# Designing a nanobody against ribosomal protein L17

The surface covered by this nanobody lies on 50S ribosomal protein L17 from Microascaceae. It combines exposed β-strands with neighboring helices and loops, and presents a mixture of polar, charged and nonpolar side chains. Every structure and binding effect described here was predicted by computer, and none was measured at the bench.

Target sequence: MAGGLVKYRHLSRKSSARKALLRSQVTALVMHEHIQTTYAKAKESQRLAEKLITLAKRNTVTSRKQVQGMLYTPHALLPRVFGELANRYKDRAGGYTRVTRTEPANIYDQAEYAILEFVDGPRDSRFMMTAMAVARDRARGVESTDITKKNVEKVTRLRGTEEFEKMVNRLKRRWGSALAENWEADPPHIAAKK

Starting nanobody (VHH, 120 residues): QVQLQESGGGLVQPGGSLRLSCAASGSTSDIIQMGWYRQDPGKGRELVALIRPFDPPNYAGSVKGRFTISRDNAKNTVYLEMSSLKPEDTAVYYCNAVELLFAPPKESFWGQGTQVTVSS

This is the structural model for those sequences.
């Protein structure tokens, strides 16, 4: 093959804009524990967020430099990344994040949207949805389903039963009459279809 | 809880401009979306514009090119710049904020509304 050229020079503009977007999304994820964006963007940011946690757990001079390049405002966020986040996942081999599809907001928005979140954190949707299901069951005076009981086991294994019960009681206070009356929607993470 | 305060409505002639503001207060850290809806007399509320942090704004077809939604994150305030106003734009305009506790359901908060009247 004589004189073939690889056409990569036009990718630099897309790559720079893509890098800026991903950096902003990972920054927001570290700050807020969850973000909403399109499903495609969430999956791209998920890969970087997983890498960020792996680097945080490694905690070397090199890994700190790499994390600084992944974040806007690194001075404010590095202590959180290398402290709380690294410690949260020290015994987990991977799967530090979750992407959950959501429905479009309206008829003019055809993009499939998703929530990207850190698992087992203060905003963990599975933990909160399981607590909401239990609060609903208790408000109605019924025994939780086997699916709900399995989810309780999963979410309390790492964060403990005491924290879970506090959340259940908080949700009962906040959502009381609505939980008792007609809460019929299945939470997306704890609803195994029957 | 999130509380929303709208302002900027009023009476304007066709072709004129208005700027609506919506200030969010309270526990705003979980807001993932803000937007403007409007309600014509005798109809339900319809979407005008949405803004999310990482995606382009969305607009109803009837206002695209004439209205611009923007957000000032420091003030937790969303704006709707309305230009080339038509009598058909006459409505009560409502600010909406969506808070994510679970997905789904999301929790929505609404302002009290601000009247926009376009007439000669």

Residues are numbered sequentially along each chain, without an antibody numbering scheme. Each variant was made from, and compared with, the best design so far, called the parent. The starting design could not be placed reliably on the target, so its contacts were unknown.

## F54->I

The first replacement exchanged an aromatic ring in the binder's CDR2 loop for a smaller, branched side chain. Due to F54->I, the predicted interaction was undermined, and the variant was dropped. Its placement was also uncertain, so no particular contact could be blamed.

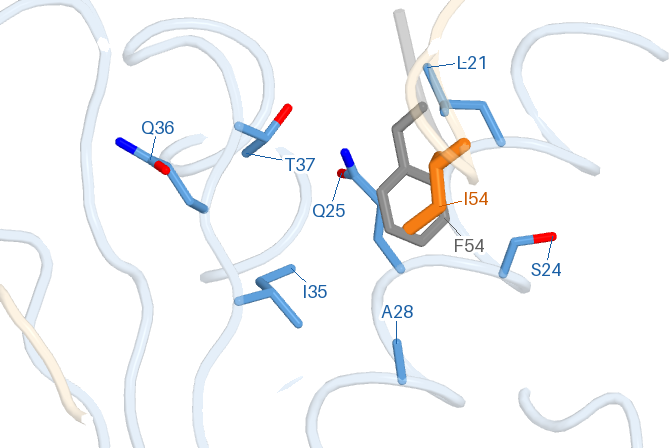
F54->I near target L21, S24, Q25, A28, I35 and T37, with the old side chain gray, the new one orange and target residues blue, as in all close-ups. These views use one predicted model apiece and draw its polar contacts as dashes; only those that persist from model to model count as bonds in the text.

## F102->V

This replacement shrank a phenylalanine in CDR3. It seemed that F102->V, when placed in the parent, was unfavorable to predicted binding. No dependable pose emerged, though valine would offer much less surface for nonpolar packing.

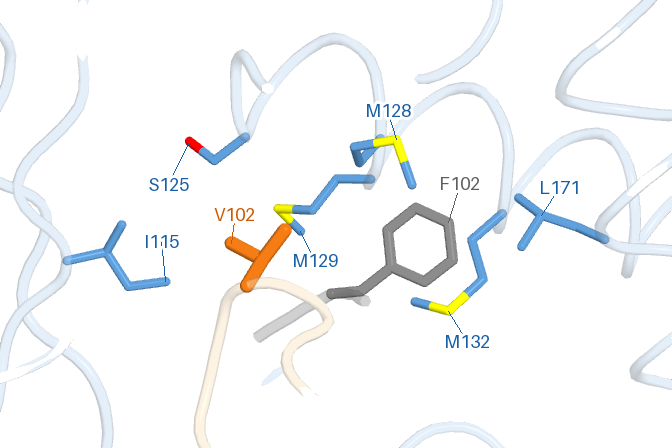
F102->V with target I115, S125, M128, M129, M132 and L171.

## S29->T + E107->T

Threonine replaced both a CDR1 serine and a CDR3 glutamate. Introducing S29->T + E107->T brought a decline in predicted binding. With two simultaneous changes and no trustworthy pose, the cause remained open.

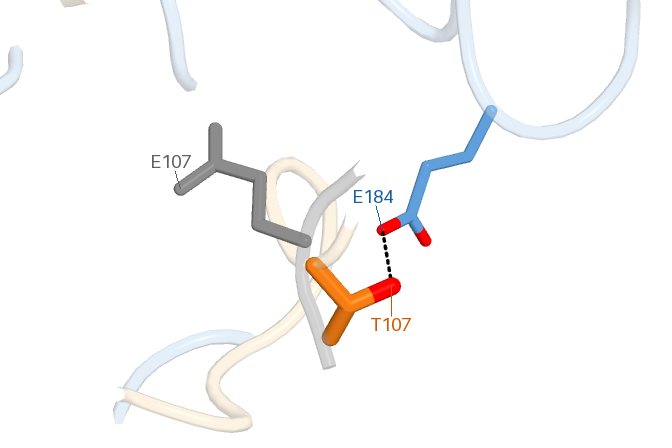
E107->T near target E184, with the old binder laid onto the new pose.

## D55->F

Here a small acidic residue in CDR2 became large and aromatic. Variant D55->F led to a predicted affinity loss. The binding geometry stayed unresolved, leaving either the missing charge or the added bulk as a possible cause.

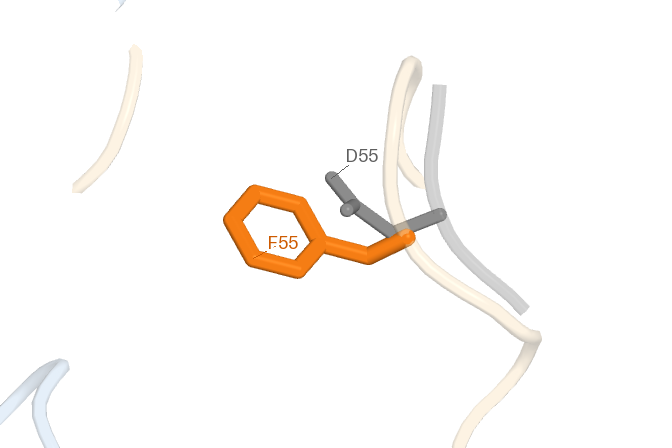
D55->F, with the old binder laid onto the new pose and no target residue near enough to draw.

## R52->M

Methionine kept much of the reach of this CDR2 arginine while removing its charge and hydrogen-bond donors. Due to R52->M, the modelled interaction was weakened. Those polar features may have mattered, but there was no reliable pose in which to check.

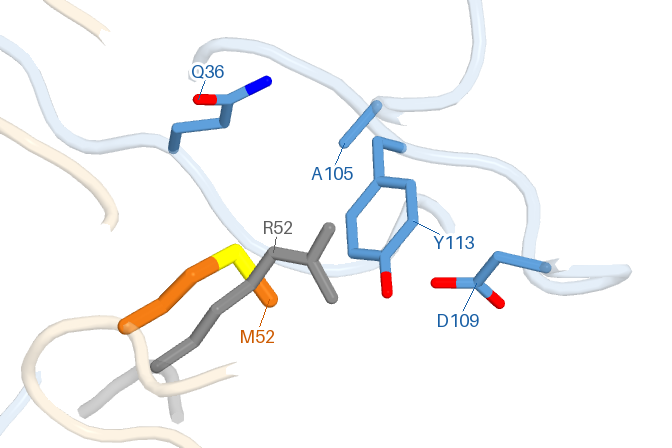
R52->M with target Q36, A105, D109 and Y113.

## D30->E

This replacement lengthened an acidic CDR1 side chain by one carbon. D30->E appeared inconsequential for predicted binding, as might suit so conservative a change. The pose was still uncertain, and the starting design remained the parent.

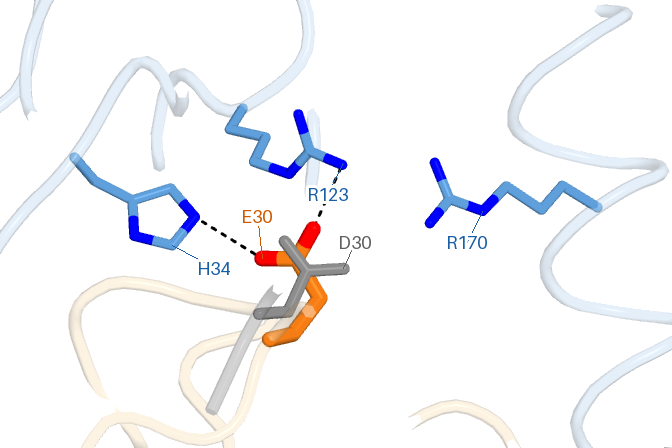
D30->E with target H34, R123 and R170.

## P53->E

A rigid CDR2 proline, its contacts unknown, gave way to a flexible, charged glutamate. Introducing P53->E brought an improvement in predicted binding, and this variant became the parent.

The binder now had a credible pose, yet E53 only grazed target A28, too little to explain the gain. Removing proline may have freed the backbone and let neighboring residues settle against the target.

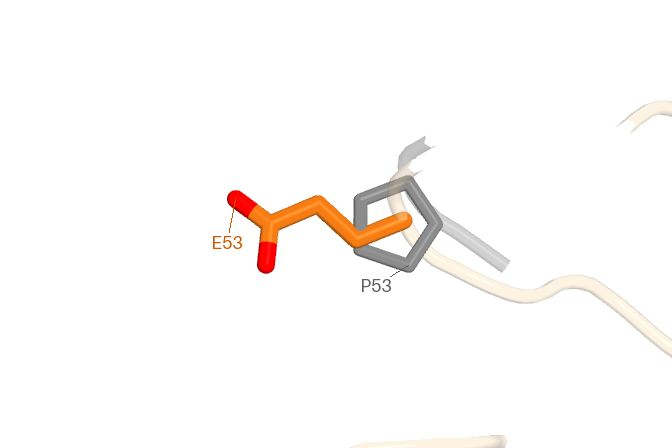
P53->E, with no target residue near enough to draw.

## S108->Q

The binder's S108, in CDR3, rested against target H189 and was replaced by a longer polar residue. Variant S108->Q gave roughly equal predicted affinity and was not kept. Glutamine found no lasting partner, suggesting that the serine contact had contributed little.

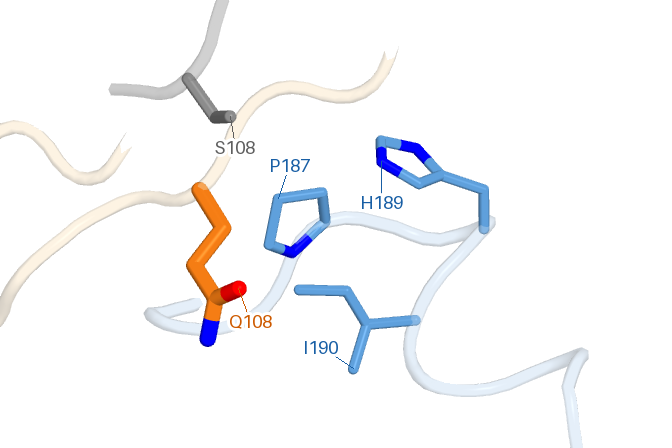
S108->Q with target P187, H189 and I190.

## R52->I + V98->I

The binder's R52 both hydrogen-bonded to and packed against target Y113, while V98 in CDR3 only brushed target H189. Due to R52->I + V98->I, the predicted interaction was severely undermined.

The variant no longer had a reliable pose. Isoleucine cannot supply arginine's hydrogen bond, and the earlier decline with R52->M also pointed to position 52. However, V98->I was never tested alone and may have shared responsibility.

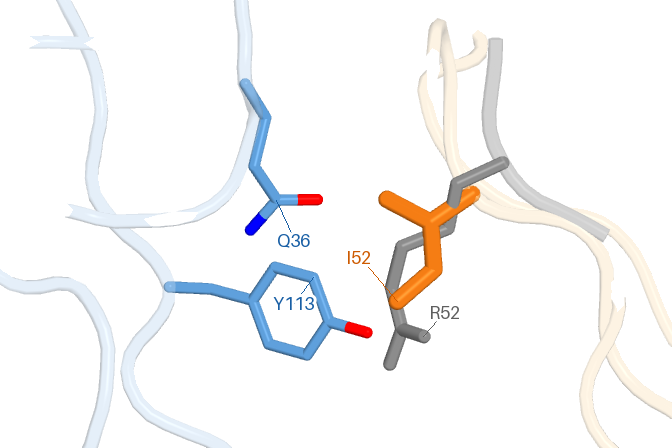
R52->I near target Q36 and Y113, with the variant laid onto the earlier design's pose.

## F54->E

The binder's F54 lay against target L21, S24, Q25 and A28 on a helix, and I35 and T37 on a strand. It seemed that F54->E, when placed in the parent, was highly unfavorable to predicted binding.

The pose became uncertain. Burying a carboxylate in this uncharged patch would be costly. Since even nonpolar isoleucine had fared worse than phenylalanine, the ring's size and flat shape probably mattered too.

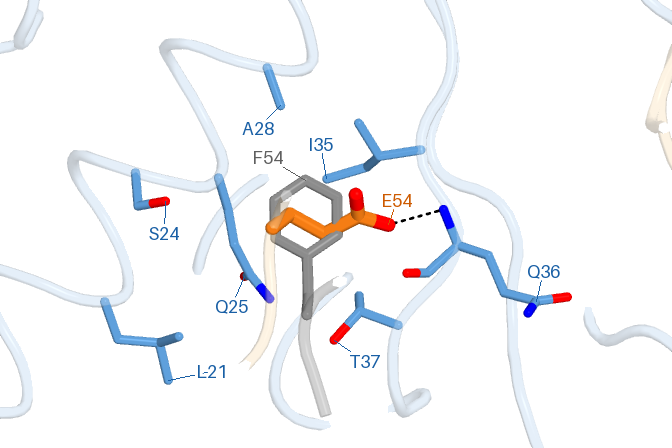
F54->E with target L21, S24, Q25, A28, I35, Q36 and T37.

## D55->T

The binder's D55 formed a salt bridge with target K41, hydrogen-bonded to T37, and packed against T37 and Y113. Introducing D55->T brought a steep decline in predicted binding.

The variant could not be placed with confidence. Threonine can form hydrogen bonds but cannot pair with lysine's charge. Together with D55->F, this suggested a need for a compact acidic side chain.

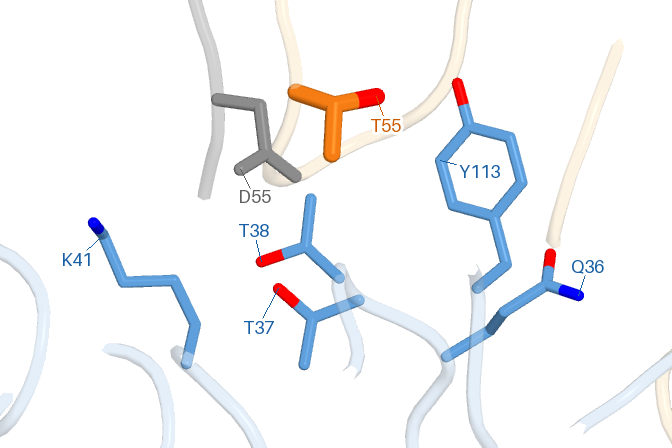
D55->T with target Q36, T37, T38, K41 and Y113.

## L101->I

The binder's L101, in CDR3, packed against target W175. Variant L101->I produced a predicted affinity gain and became the parent.

Isoleucine leaned against target R174 instead, and the binder's N58 gained a hydrogen bond to target Y113. Leucine and isoleucine are isomers, so shape was the likely difference: a branch nearer the backbone may have seated the loop better.

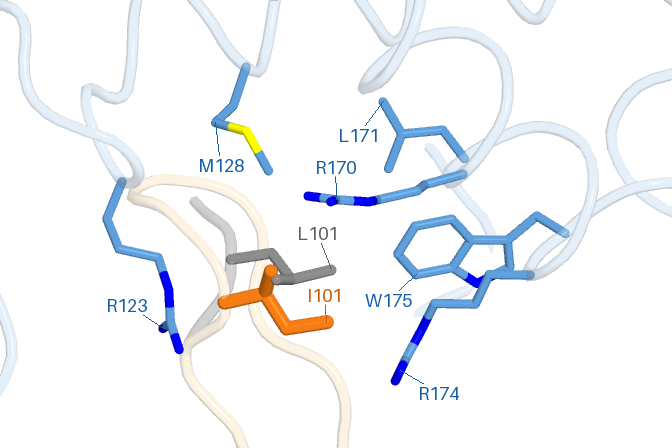
L101->I with target R123, M128, R170, L171, R174 and W175.

## P56->I

The binder's P56, in CDR2, made only glancing contact with target K41. Due to P56->I, the modelled interaction was greatly weakened.

The pose was no longer dependable, which the loss of so light a contact would hardly explain. This proline may have held the turn that presented F54 and D55. Removing a proline thus had opposite effects at two nearby positions.

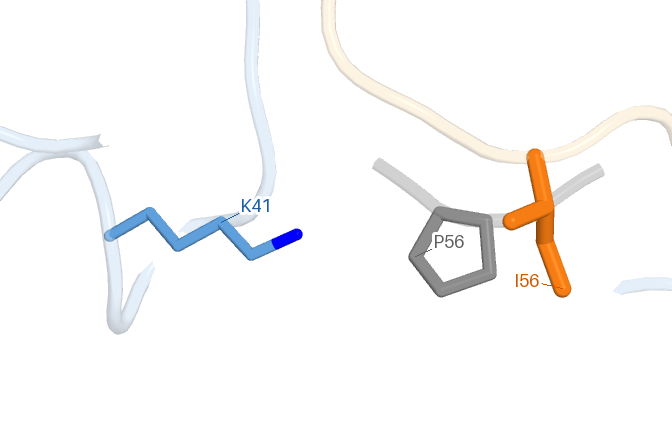
P56->I with target K41.

## S29->D + S108->R

The binder's S29 had no consistent target partner, and S108 skimmed target H189 and I190. It seemed that S29->D + S108->R was unfavorable to predicted binding, so the parent stood.

D29 just reached target H32, while R108 made no stable contact. The binder's E107 gained a hydrogen bond to target W175, but N58 lost its bond to target Y113. Two new charges without firm partners may have been a burden, though their effects could not be separated.

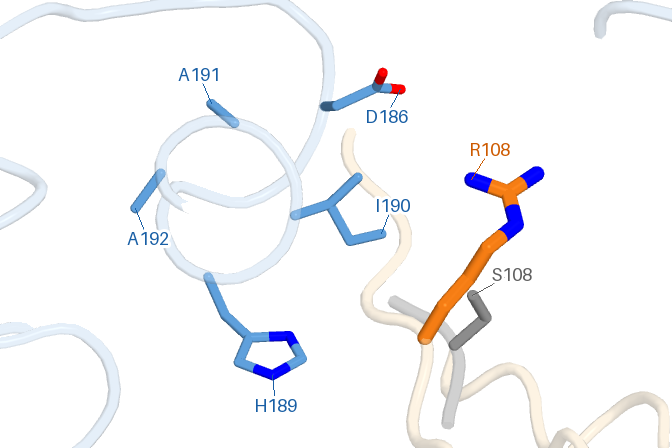
S108->R with target D186, H189, I190, A191 and A192.

## P105->Y + S108->R

In CDR3, the binder's P105 packed against target P187, while S108 still lightly touched target H189 and I190. Introducing P105->Y + S108->R brought a large improvement in predicted binding, and the pair was carried forward.

Y105 packed against target W183, and R108 against target P188. Elsewhere, the binder's D30 gained a hydrogen bond to target H34, while F54 and A103 gained packing against target T37 and T100, respectively. The binder's L47 lost contact with target N106, and N58 lost its bond to target Y113.

Such scattered changes suggested that the whole interface had resettled, perhaps helped by a freer loop and a new aromatic contact. Neither replacement was tested alone, so the credit belonged to the pair.

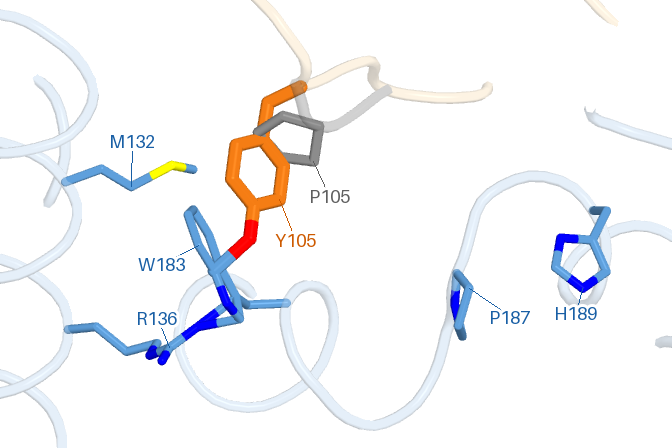
P105->Y with target M132, R136, W183, P187 and H189.

## L100->N

The binder's L100, in CDR3, packed against target H34 and I115 on the strands. Variant L100->N led to a large predicted affinity loss.

Asparagine still touched target H34 and hydrogen-bonded to it, and its backbone bonded to target R123. The binder's D30 also gained a salt bridge with target R170. However, the I115 contact vanished, as did packing between the binder's F54 and target T37. The new polar bonds apparently could not make up for the lost packing.

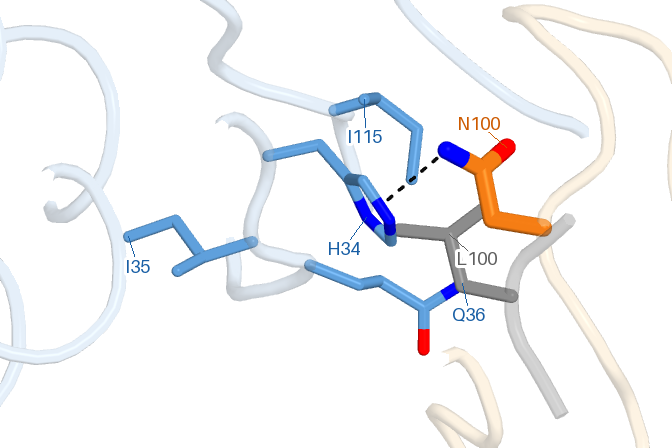
L100->N with target H34, I35, Q36 and I115.

## F102->L

The binder's F102 nestled against three helical methionines of the target, M128, M129 and M132. Due to F102->L, the predicted interaction was badly undermined.

Leucine kept target M128 but traded the other two for R123 and M167, and the binder's A103 lost contact with target T100. Flexible, sulfur-containing methionines pack well around aromatic rings, which may explain why neither leucine nor valine could stand in.

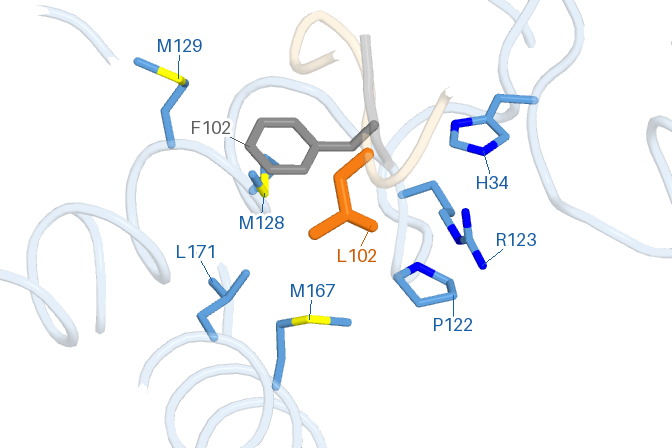
F102->L with target H34, P122, R123, M128, M129, M167 and L171.

## I101->V

In this parent, the binder's I101 packed against target W175 and hydrogen-bonded through its backbone to target R123. I101->V appeared inconsequential for predicted binding and was not adopted.

Valine kept the backbone bond but lost the W175 contact. The binder's K106 gained packing against target H189, while Y105 lost it against target W183. Valine shares isoleucine's branching at the β-carbon, which may have mattered more than side-chain length.

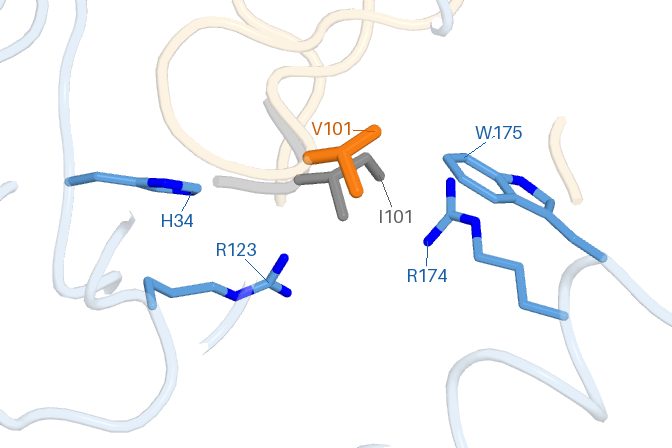
I101->V with target H34, R123, R174 and W175.

## The overall best design

The best design carried P53->E + L101->I + P105->Y + S108->R. Its predicted binding was far better than that of the start, and its interface was modelled with confidence.

Final sequence: QVQLQESGGGLVQPGGSLRLSCAASGSTSDIIQMGWYRQDPGKGRELVALIREFDPPNYAGSVKGRFTISRDNAKNTVYLEMSSLKPEDTAVYYCNAVELIFAPYKERFWGQGTQVTVSS

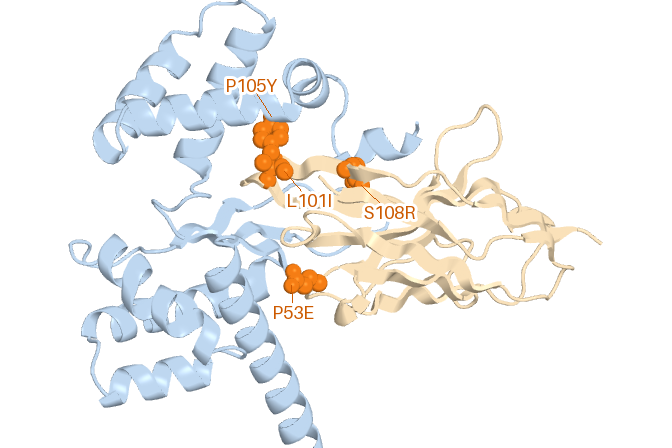
The whole final complex, with the target pale blue, the binder pale orange and side chains that differ from the start as orange spheres.

## What this target wants from a binder

The predictions favored two aromatic anchors: the binder's F54 in the patch around target L21, A28 and I35, and F102 among target M128, M129 and M132. They also favored nonpolar L100 against target H34 and I115.

Polar side chains were preferred beside the first anchor. In the final model, the binder's D55 hydrogen-bonded to target T37, while R52 bonded to target Y113 and formed a salt bridge with D109. The binder's D30 paired with target R123, and E99 and E107 with target R174, though the value of these salt bridges was not isolated.

For loop shape, the predictions favored keeping the binder's P56, using glutamate over proline at 53, placing a β-branched residue at 101, and combining Y105 with R108. They argued against shrinking either aromatic anchor, putting a charge at 54, removing the charges at 52 and 55, or trading nonpolar packing at 100 for hydrogen bonds.